The target is the MIP18 family protein YitW from Bacillales.

Target sequence: MEDSRTALLMEKLEEVVDPDLQIDIVNLGLIYSIDFPDEDYCHIRMTMTSMGCPHTGTIVAEVKYLAEQTFPELNEVQVELVWSPPWTKDRLSSLARYALGVHM

Starting minibinder: QSIERQLERARDELMALYRMVYLLRQAEIAVAASGGGSAFSAILIAYYQQARRRIIEPLRRVKKEIERLLEEQEQ

The two are predicted to dock like this:
């Protein structure tokens, strides 16, 4: 049950795009964990590629909204922005590495 | 056509699809934040959701195509 909900939400989060990097946040490796501590609650830990990203608030809000739309039965979705462990380029998928190599 | 050219075309398509998905999602969120549950807001949200769903399948196909081409390039 938790595994299927986590997998579904990860698939949906591939629709959330960082507008500066123009790659989805899953391929960027920004999602650290998705947990359902109880049947009414979803906790998402995520990060950004840098602390100074001006789109952080918008992306966090989009993640929260998408999770709420995916699981309307939930009482609460918490999106926690974390900086430890720090994001590194090792988290990029092969697709993201290719797409960003031209820009980075 | 060469693998490099195919990758470039797929990347261009990917970027266009990402932009469309982003804009449709932002429009949906804006309506949800302002609409307060009105029947008109619900119709607009459904419209944006349906429009986005039509883009998601092409987006997934293009992502898989890029992944396939990158694997071929390594071989």
């Amino acid at each position: 049950m938790e595994d299927s909900r986590t997998a579904l939400l990860m698939e949906k989060l591939e629709e959330v795009v960082d507008p500066d990097l123009q790659i989805d946040i899953v391929n960027l490796g920004l999602i650290y964990s998705i947990d359902f501590p109880d049947e009414d609650y979803c906790h998402i830990r995520m990060t950004m590629t840098s602390m100074g990203c001006p789109h952080t608030g918008t992306i966090v809000a989009e993640v929260k909204y998408l999770a709420e739309q995916t699981f309307p039965e939930l009482n609460e979705v918490q999106v926690e922005l974390v900086w430890s462990p720090p994001w590194t380029k090792d988290r990029l998928s092969s697709l993201a590495r290719y797409a960003l190599g031209v820009h980075m | 056509q060469s693998i490099e050219r195919q990758l470039e075309r797929a990347r261009d398509e990917l970027m266009a699809l990402y932009r469309m998905v982003y804009l449709l999602r932002q429009a949906e969120i804006a309506v949800a934040a302002s609409g307060g549950g009105s029947a008109f807001s619900a119709i607009l949200i459904a419209y944006y959701q349906q429009a986005r769903r039509r883009i998601i399948e092409p987006l997934r196909r293009v992502k898989k195509e890029i992944e396939r081409l990158l694997e071929e390039q390594e071989q």

All structures and binding effects described here come from computation, not from measurement.

Does making the binder replacements Y18F, R19P and I45T sacrifice binding strength? Yes, predicted strength falls sharply, so the starting design remains the current lead. F18 keeps tyrosine's packing but cannot hydrogen-bond to the target's D24, and T45 loses a faint contact with target Y65. P19 rests against target Q22, but proline tends to disrupt helices and may share the blame.

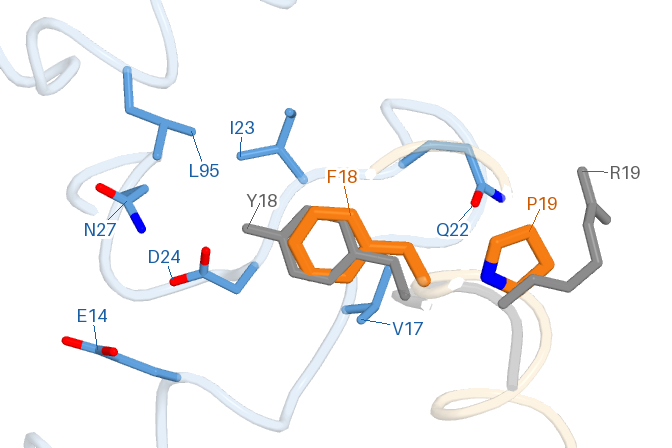
Y18F and R19P, with old side chains in gray, new ones in orange, and target residues including Q22 and D24 in blue. Each close-up shows one of several predicted models, with close polar atoms joined by dashes; some don't hold up in repeat predictions, and the text doesn't count them.

What about R11K, V21K and Q26V: good idea or bad idea for binding? Bad idea; predicted binding drops steeply. The original residues touch the target's Y98 and A99, E15, and E62, respectively. The variant cannot be placed reliably on the target, so there are no new contacts to explain the loss.

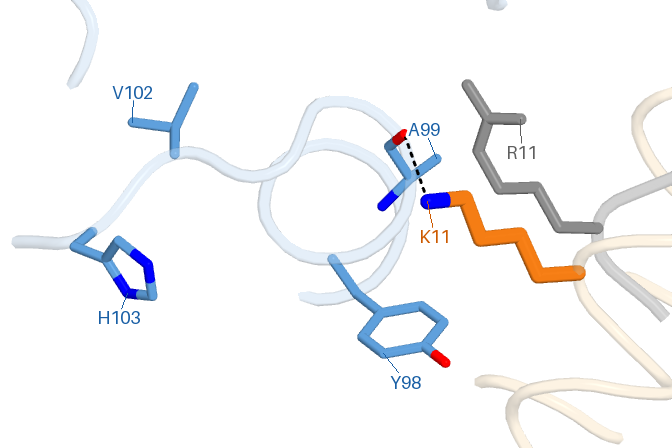
R11K beside target Y98 and A99.

Is the variant with I29L, G35S and I43R a stronger binder than the current lead? Yes, it is predicted to be stronger, and all three replacements carry forward. L29 lies against target E62 and Y65 just as isoleucine does, while positions 35 and 43 make no lasting contact before or after. The contacts do not explain the gain.

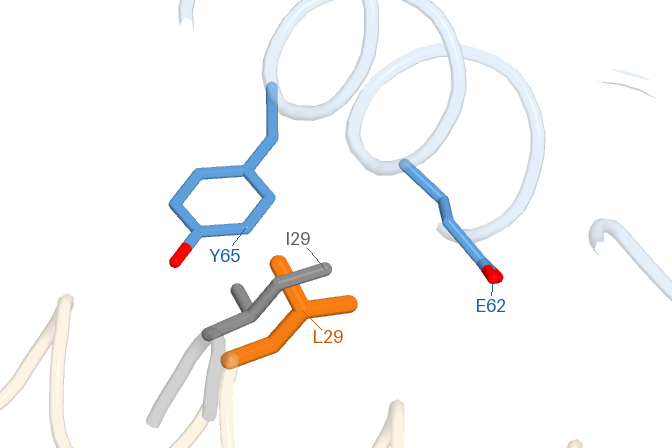
I29L beside target E62 and Y65.

Is the interaction likely to be reinforced by M15F, I56V and R60K? Yes, it is modelled as stronger, and this design becomes the current lead. Where methionine only grazes target Q22, I23 and A99, F15 settles against them. V56 still meets target E15, and K60 keeps the salt bridge to target E11. A better fit by the rigid ring is plausible, though its effect is not isolated.

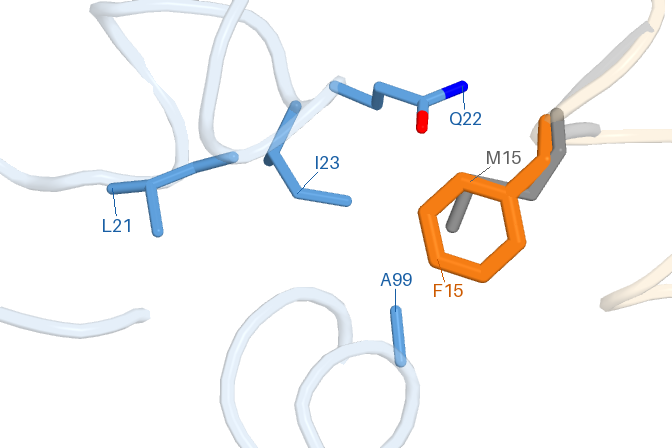
M15F among target L21, Q22, I23 and A99.

Do L23T, A39K and Q73R sacrifice binding strength? No, predicted strength is preserved, but without a gain the current lead stays. Positions 23 and 39 remain out of steady contact, and R73 merely brushes target Y98.

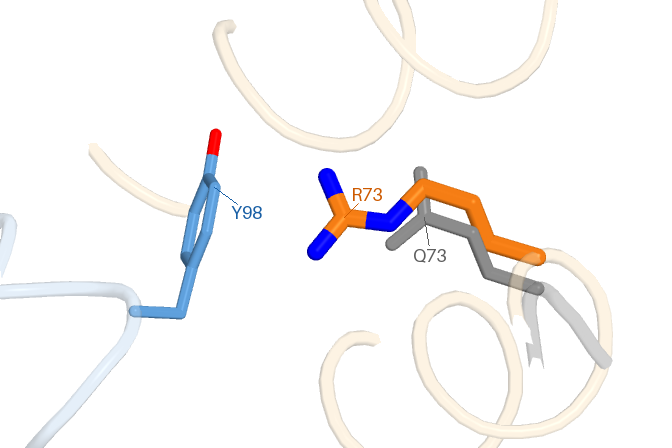
Q73R near target Y98.

Are R11A, R25M and L29S a good idea or a bad one? Neither, really: modelled binding holds steady. A11 and S29 give up most of their packing around target Y98 and Y65, respectively. M25 loses the salt bridges to target E15 and E62 but lies against both residues and target L66, which may compensate.

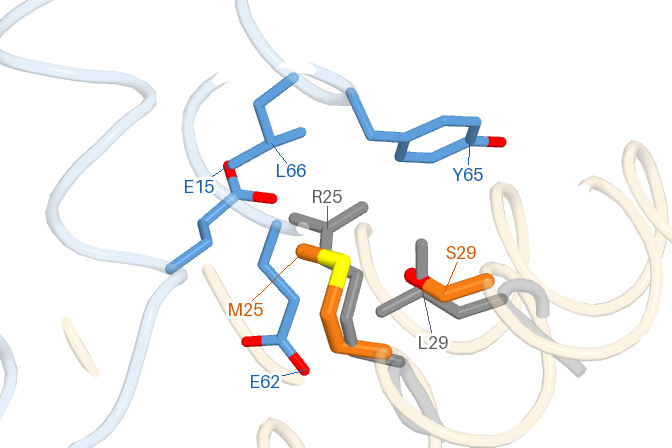
R25M and L29S facing target E15, E62, Y65 and L66.

Does the design with R25L, L29I and K63F bind more strongly than the current lead? No, it is predicted to be far weaker, with no dependable placement on the target. It removes the charges that pair R25 with target E15 and E62, and K63 with target E14 and D24. Since an uncharged M25 is tolerated, suspicion falls on losing K63, or both charges together.

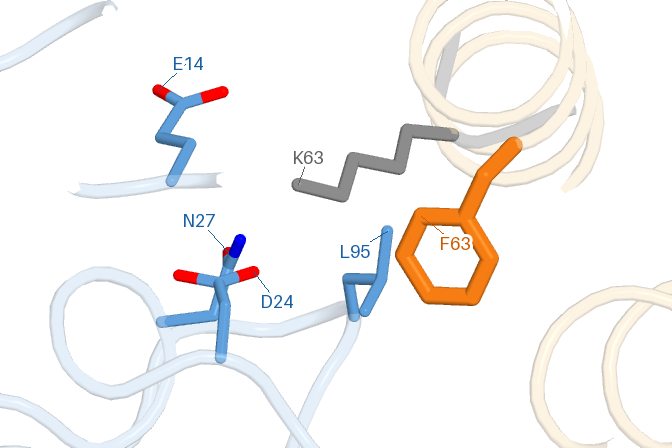
K63F laid onto the earlier design's pose, near target E14, D24 and L95.

Are R11A, L29R and I66L likely to reinforce the interaction? No, they are expected to undermine it. R29 adds a salt bridge to target E62, and L66 reaches target Y98, while A11 loses most of arginine's packing on target Y98 and A99. R11A also appears in an earlier neutral design, so the contacts leave the cause unclear.

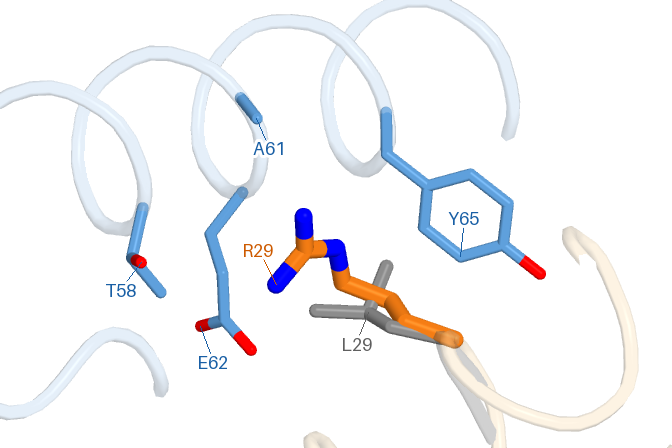
L29R beside target A61, E62 and Y65.

Is binding strength sacrificed by Q26M, L29M and K64A? No, computed strength is about the same. M26 turns a glancing contact with target T58 into packing, and M29 extends to target A61, while position 64 stays off the interface. The extra contact brings no evident benefit.

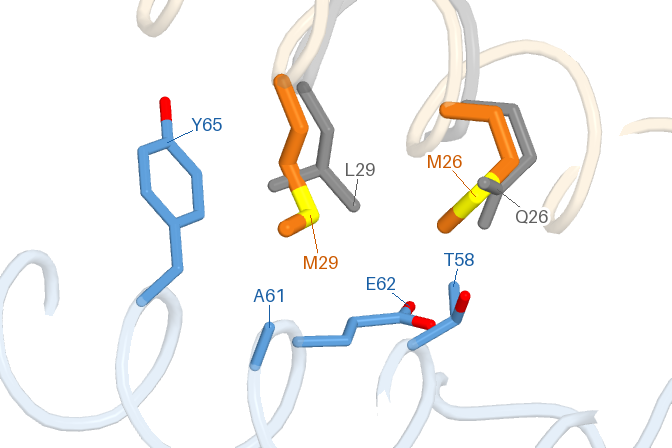
L29M and Q26M facing target T58, A61, E62 and Y65.

How about Y18S, Y22F and I45Y: good or bad for binding? Neither; predicted binding stays level. S18 gives up target I23 and D24 but hydrogen-bonds to the backbone of target Q22. F22 adds contact with target T58, and Y45 forms hydrogen bonds to target Y65 and Q69. These gains may offset the loss of the ring at position 18.

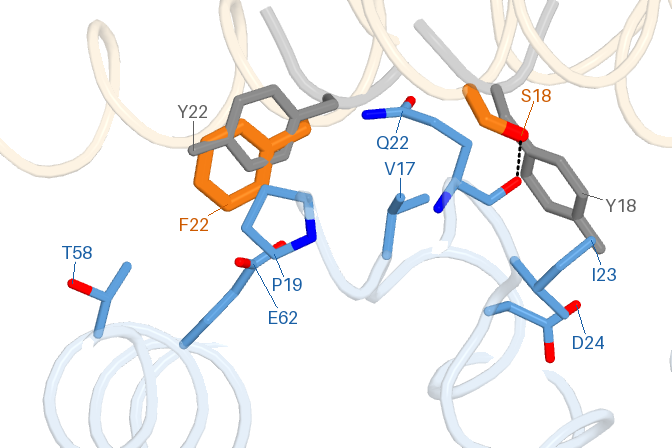
Y18S and Y22F near target V17, P19, Q22, D24 and T58.

Is the F15W, Y22R and R25K variant a stronger binder than the current lead? No, it is modelled as much weaker. W15 loses target I23, R22 loses the packing against target V17 and P19, and K25 keeps neither of arginine's salt bridges despite its charge. Loosening at several points along the first helix may account for the drop.

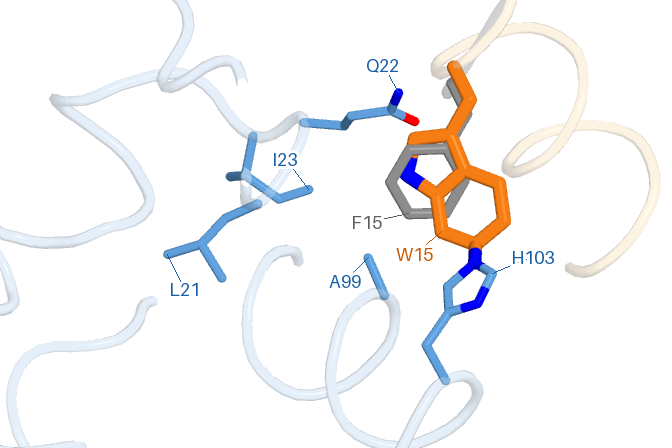
F15W among target Q22, I23 and A99.

Would E8R, Y18E and E28Y reinforce the interaction? No, they are predicted to undermine it badly. R8 and Y28 retain the hydrogen bonds to target Y98 and Y65, respectively. E18, however, trades a hydrogen bond to target D24 for a negative charge beside it. Repulsion is a likely contributor, and binder R25 also loses its salt bridge to target E62.

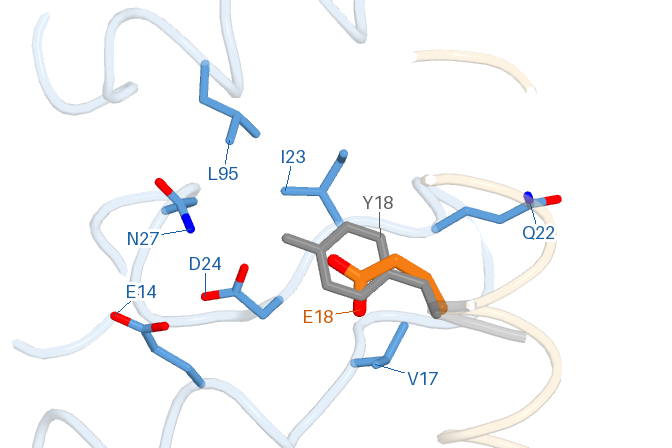
Y18E near target V17, Q22, I23 and D24.

Do L29M, S34A and A42K cost binding strength? No, it is expected to be preserved. M29 again adds target A61 to leucine's contacts with target E62 and Y65, and the other two positions have no steady partner in either form.

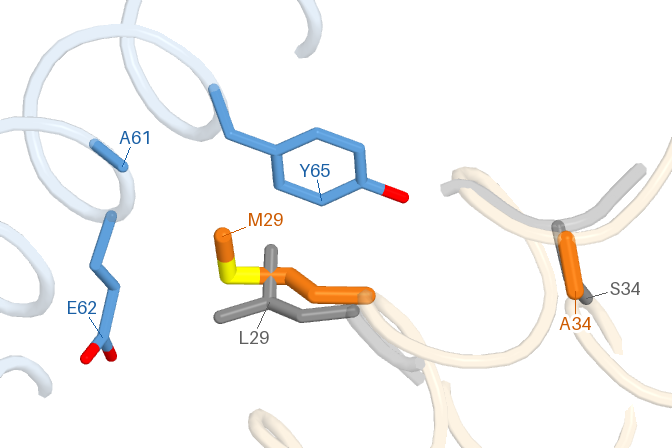
L29M and S34A, shown with target A61, E62 and Y65.

Y22R, R52I and E67D: good idea or bad idea? Neither, as computed binding hardly moves. R22 keeps target P19 but loses target V17, I52 gives up the salt bridge to target E15, and D67 only skims target L95. These lost contacts appear dispensable here.

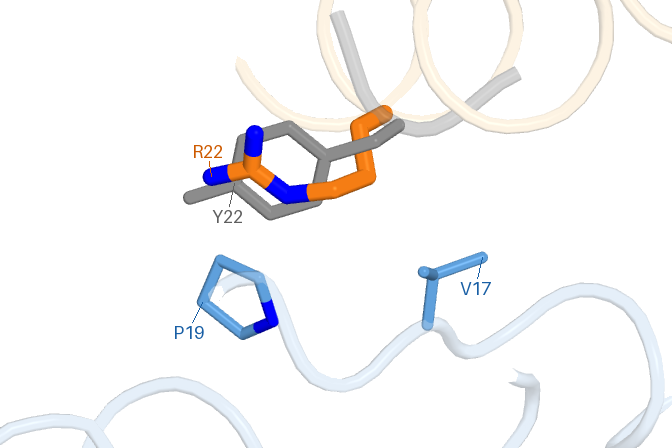
Y22R beside target V17 and P19.

Do Y18F, Y22M and L70Y make a stronger binder than the current lead? No, a far weaker one is predicted. F18 loses the hydrogen bond to target D24 and the packing on target Q22. M22 keeps its neighbors and picks up target Q22, while Y70 loses target S94. A second steep drop with Y18F suggests that the hydroxyl matters, although neither design tests it alone.

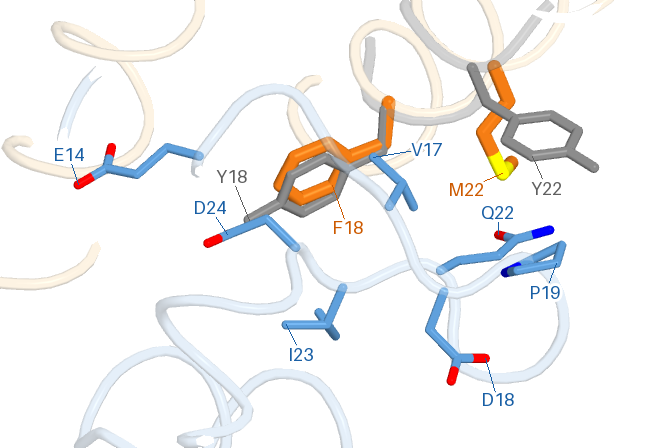
Y18F and Y22M near target V17, P19, Q22 and D24.

Is the interaction likely to be reinforced by M20Q, L29M and E74A? No, the prediction leaves it much as it is. Positions 20 and 74 stay clear of the target, and M29 once more reaches target A61 without apparent advantage.

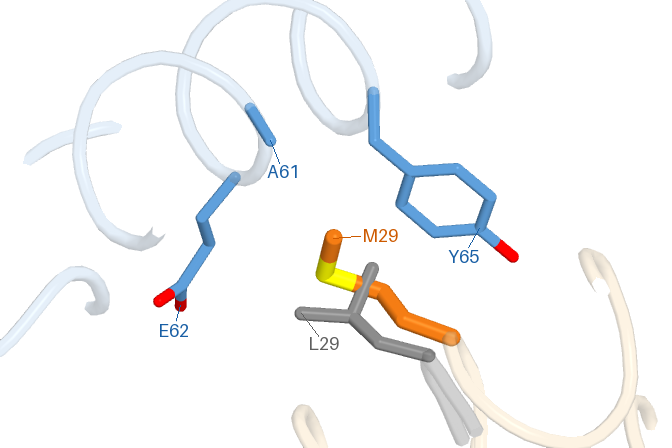
L29M beside target A61, E62 and Y65.

Does combining R52Y, V56T and K63H sacrifice binding strength? Yes, the computed loss is large. T56 still touches target E15, but Y52 loses the salt bridge to it. H63 stays against target E14 and L95 yet lacks lysine's salt bridges and its hydrogen bond to the target backbone. Because a design with R52I holds steady, K63H is the likelier cause.

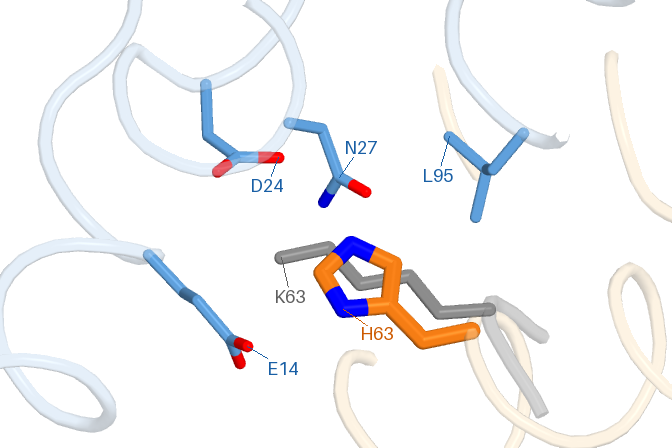
K63H near target E14, D24 and L95.

And Q49H, E67V and L70M, good or bad for binding? Bad; predicted affinity drops. H49 loses the hydrogen bond to target Q69 and V67 scarcely reaches target L95, while M70 keeps leucine's contacts with target S94 and Y98. A similar retreat by D67 is tolerated, which tentatively points to position 49.

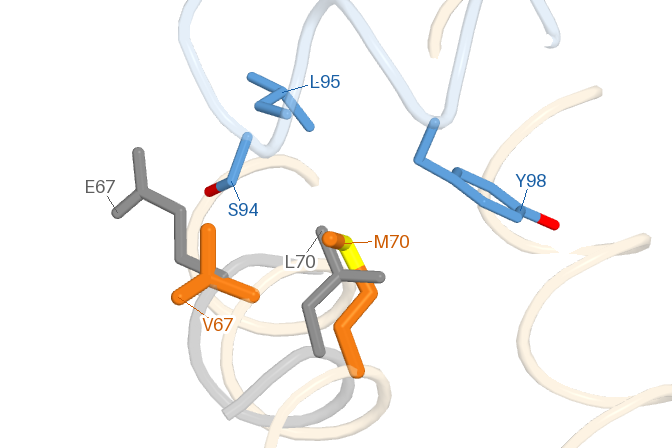
L70M and E67V beside target S94, L95 and Y98.

Is the variant with R25V, L29I and K63F stronger than the current lead? No, its predicted binding is far weaker, and no trustworthy bound arrangement emerges. As in the design with R25L, hydrophobic side chains displace both R25 and K63, plausibly leaving the target's acidic surface short of partners.

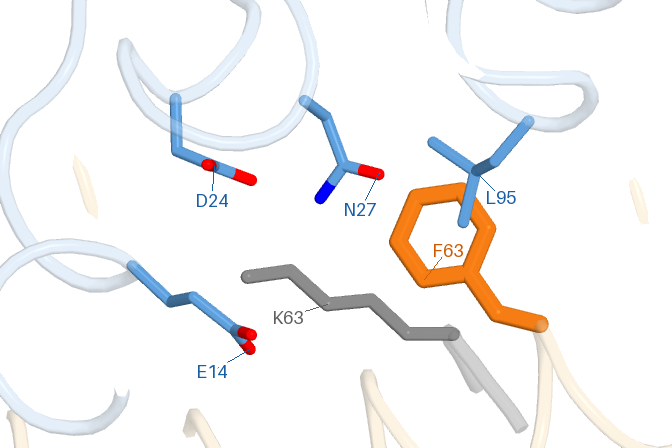
K63F superimposed on the earlier design's pose, with target E14, D24, N27 and L95.

Which design comes out best overall? It is the one carrying I29L, G35S and I43R together with M15F, I56V and R60K, and it is predicted to bind far better than the start.

Final sequence: QSIERQLERARDELFALYRMVYLLRQAELAVAASSGGSAFSARLIAYYQQARRRIVEPLKRVKKEIERLLEEQEQ

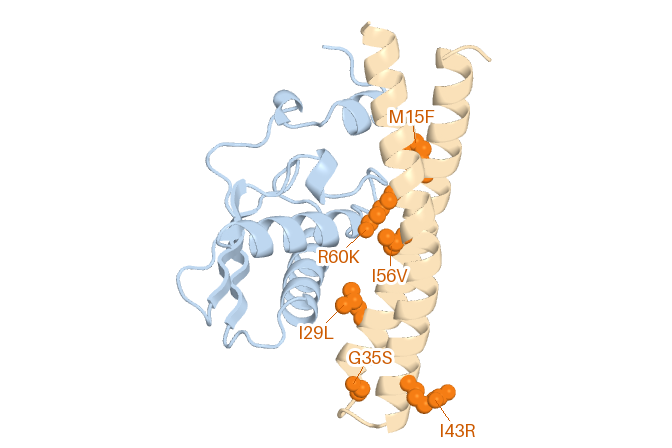
The whole final complex, with the target in pale blue, the binder in pale orange, and side chains that differ from the start as orange spheres.

What does this target want from a binder? The predictions favor aromatic packing on the target's loop, supported by positive charges facing its acidic residues. On the binder's first helix, that means phenylalanine at 15 against target Q22, I23 and A99, and tyrosine at 18 hydrogen-bonding to target D24. Serine at 18 is tolerated alongside added contacts elsewhere. Leucine or methionine suits position 29, over target E62 and Y65. On the second helix, they favor lysine at 63 bridging target E14 and D24 and, less certainly, glutamine at 49 for target Q69 and leucine at 70 for target S94 and Y98. Binder R25, R52 and K60 supply further salt bridges, though those at 25 or 52 can be lost in some combinations.

The predictions argue against phenylalanine or a negative charge at 18, a ring in place of K63, and probably proline within the first helix. Since every design changes several residues at once, these preferences are inferences, firmest at positions 18 and 63, where the pattern repeats.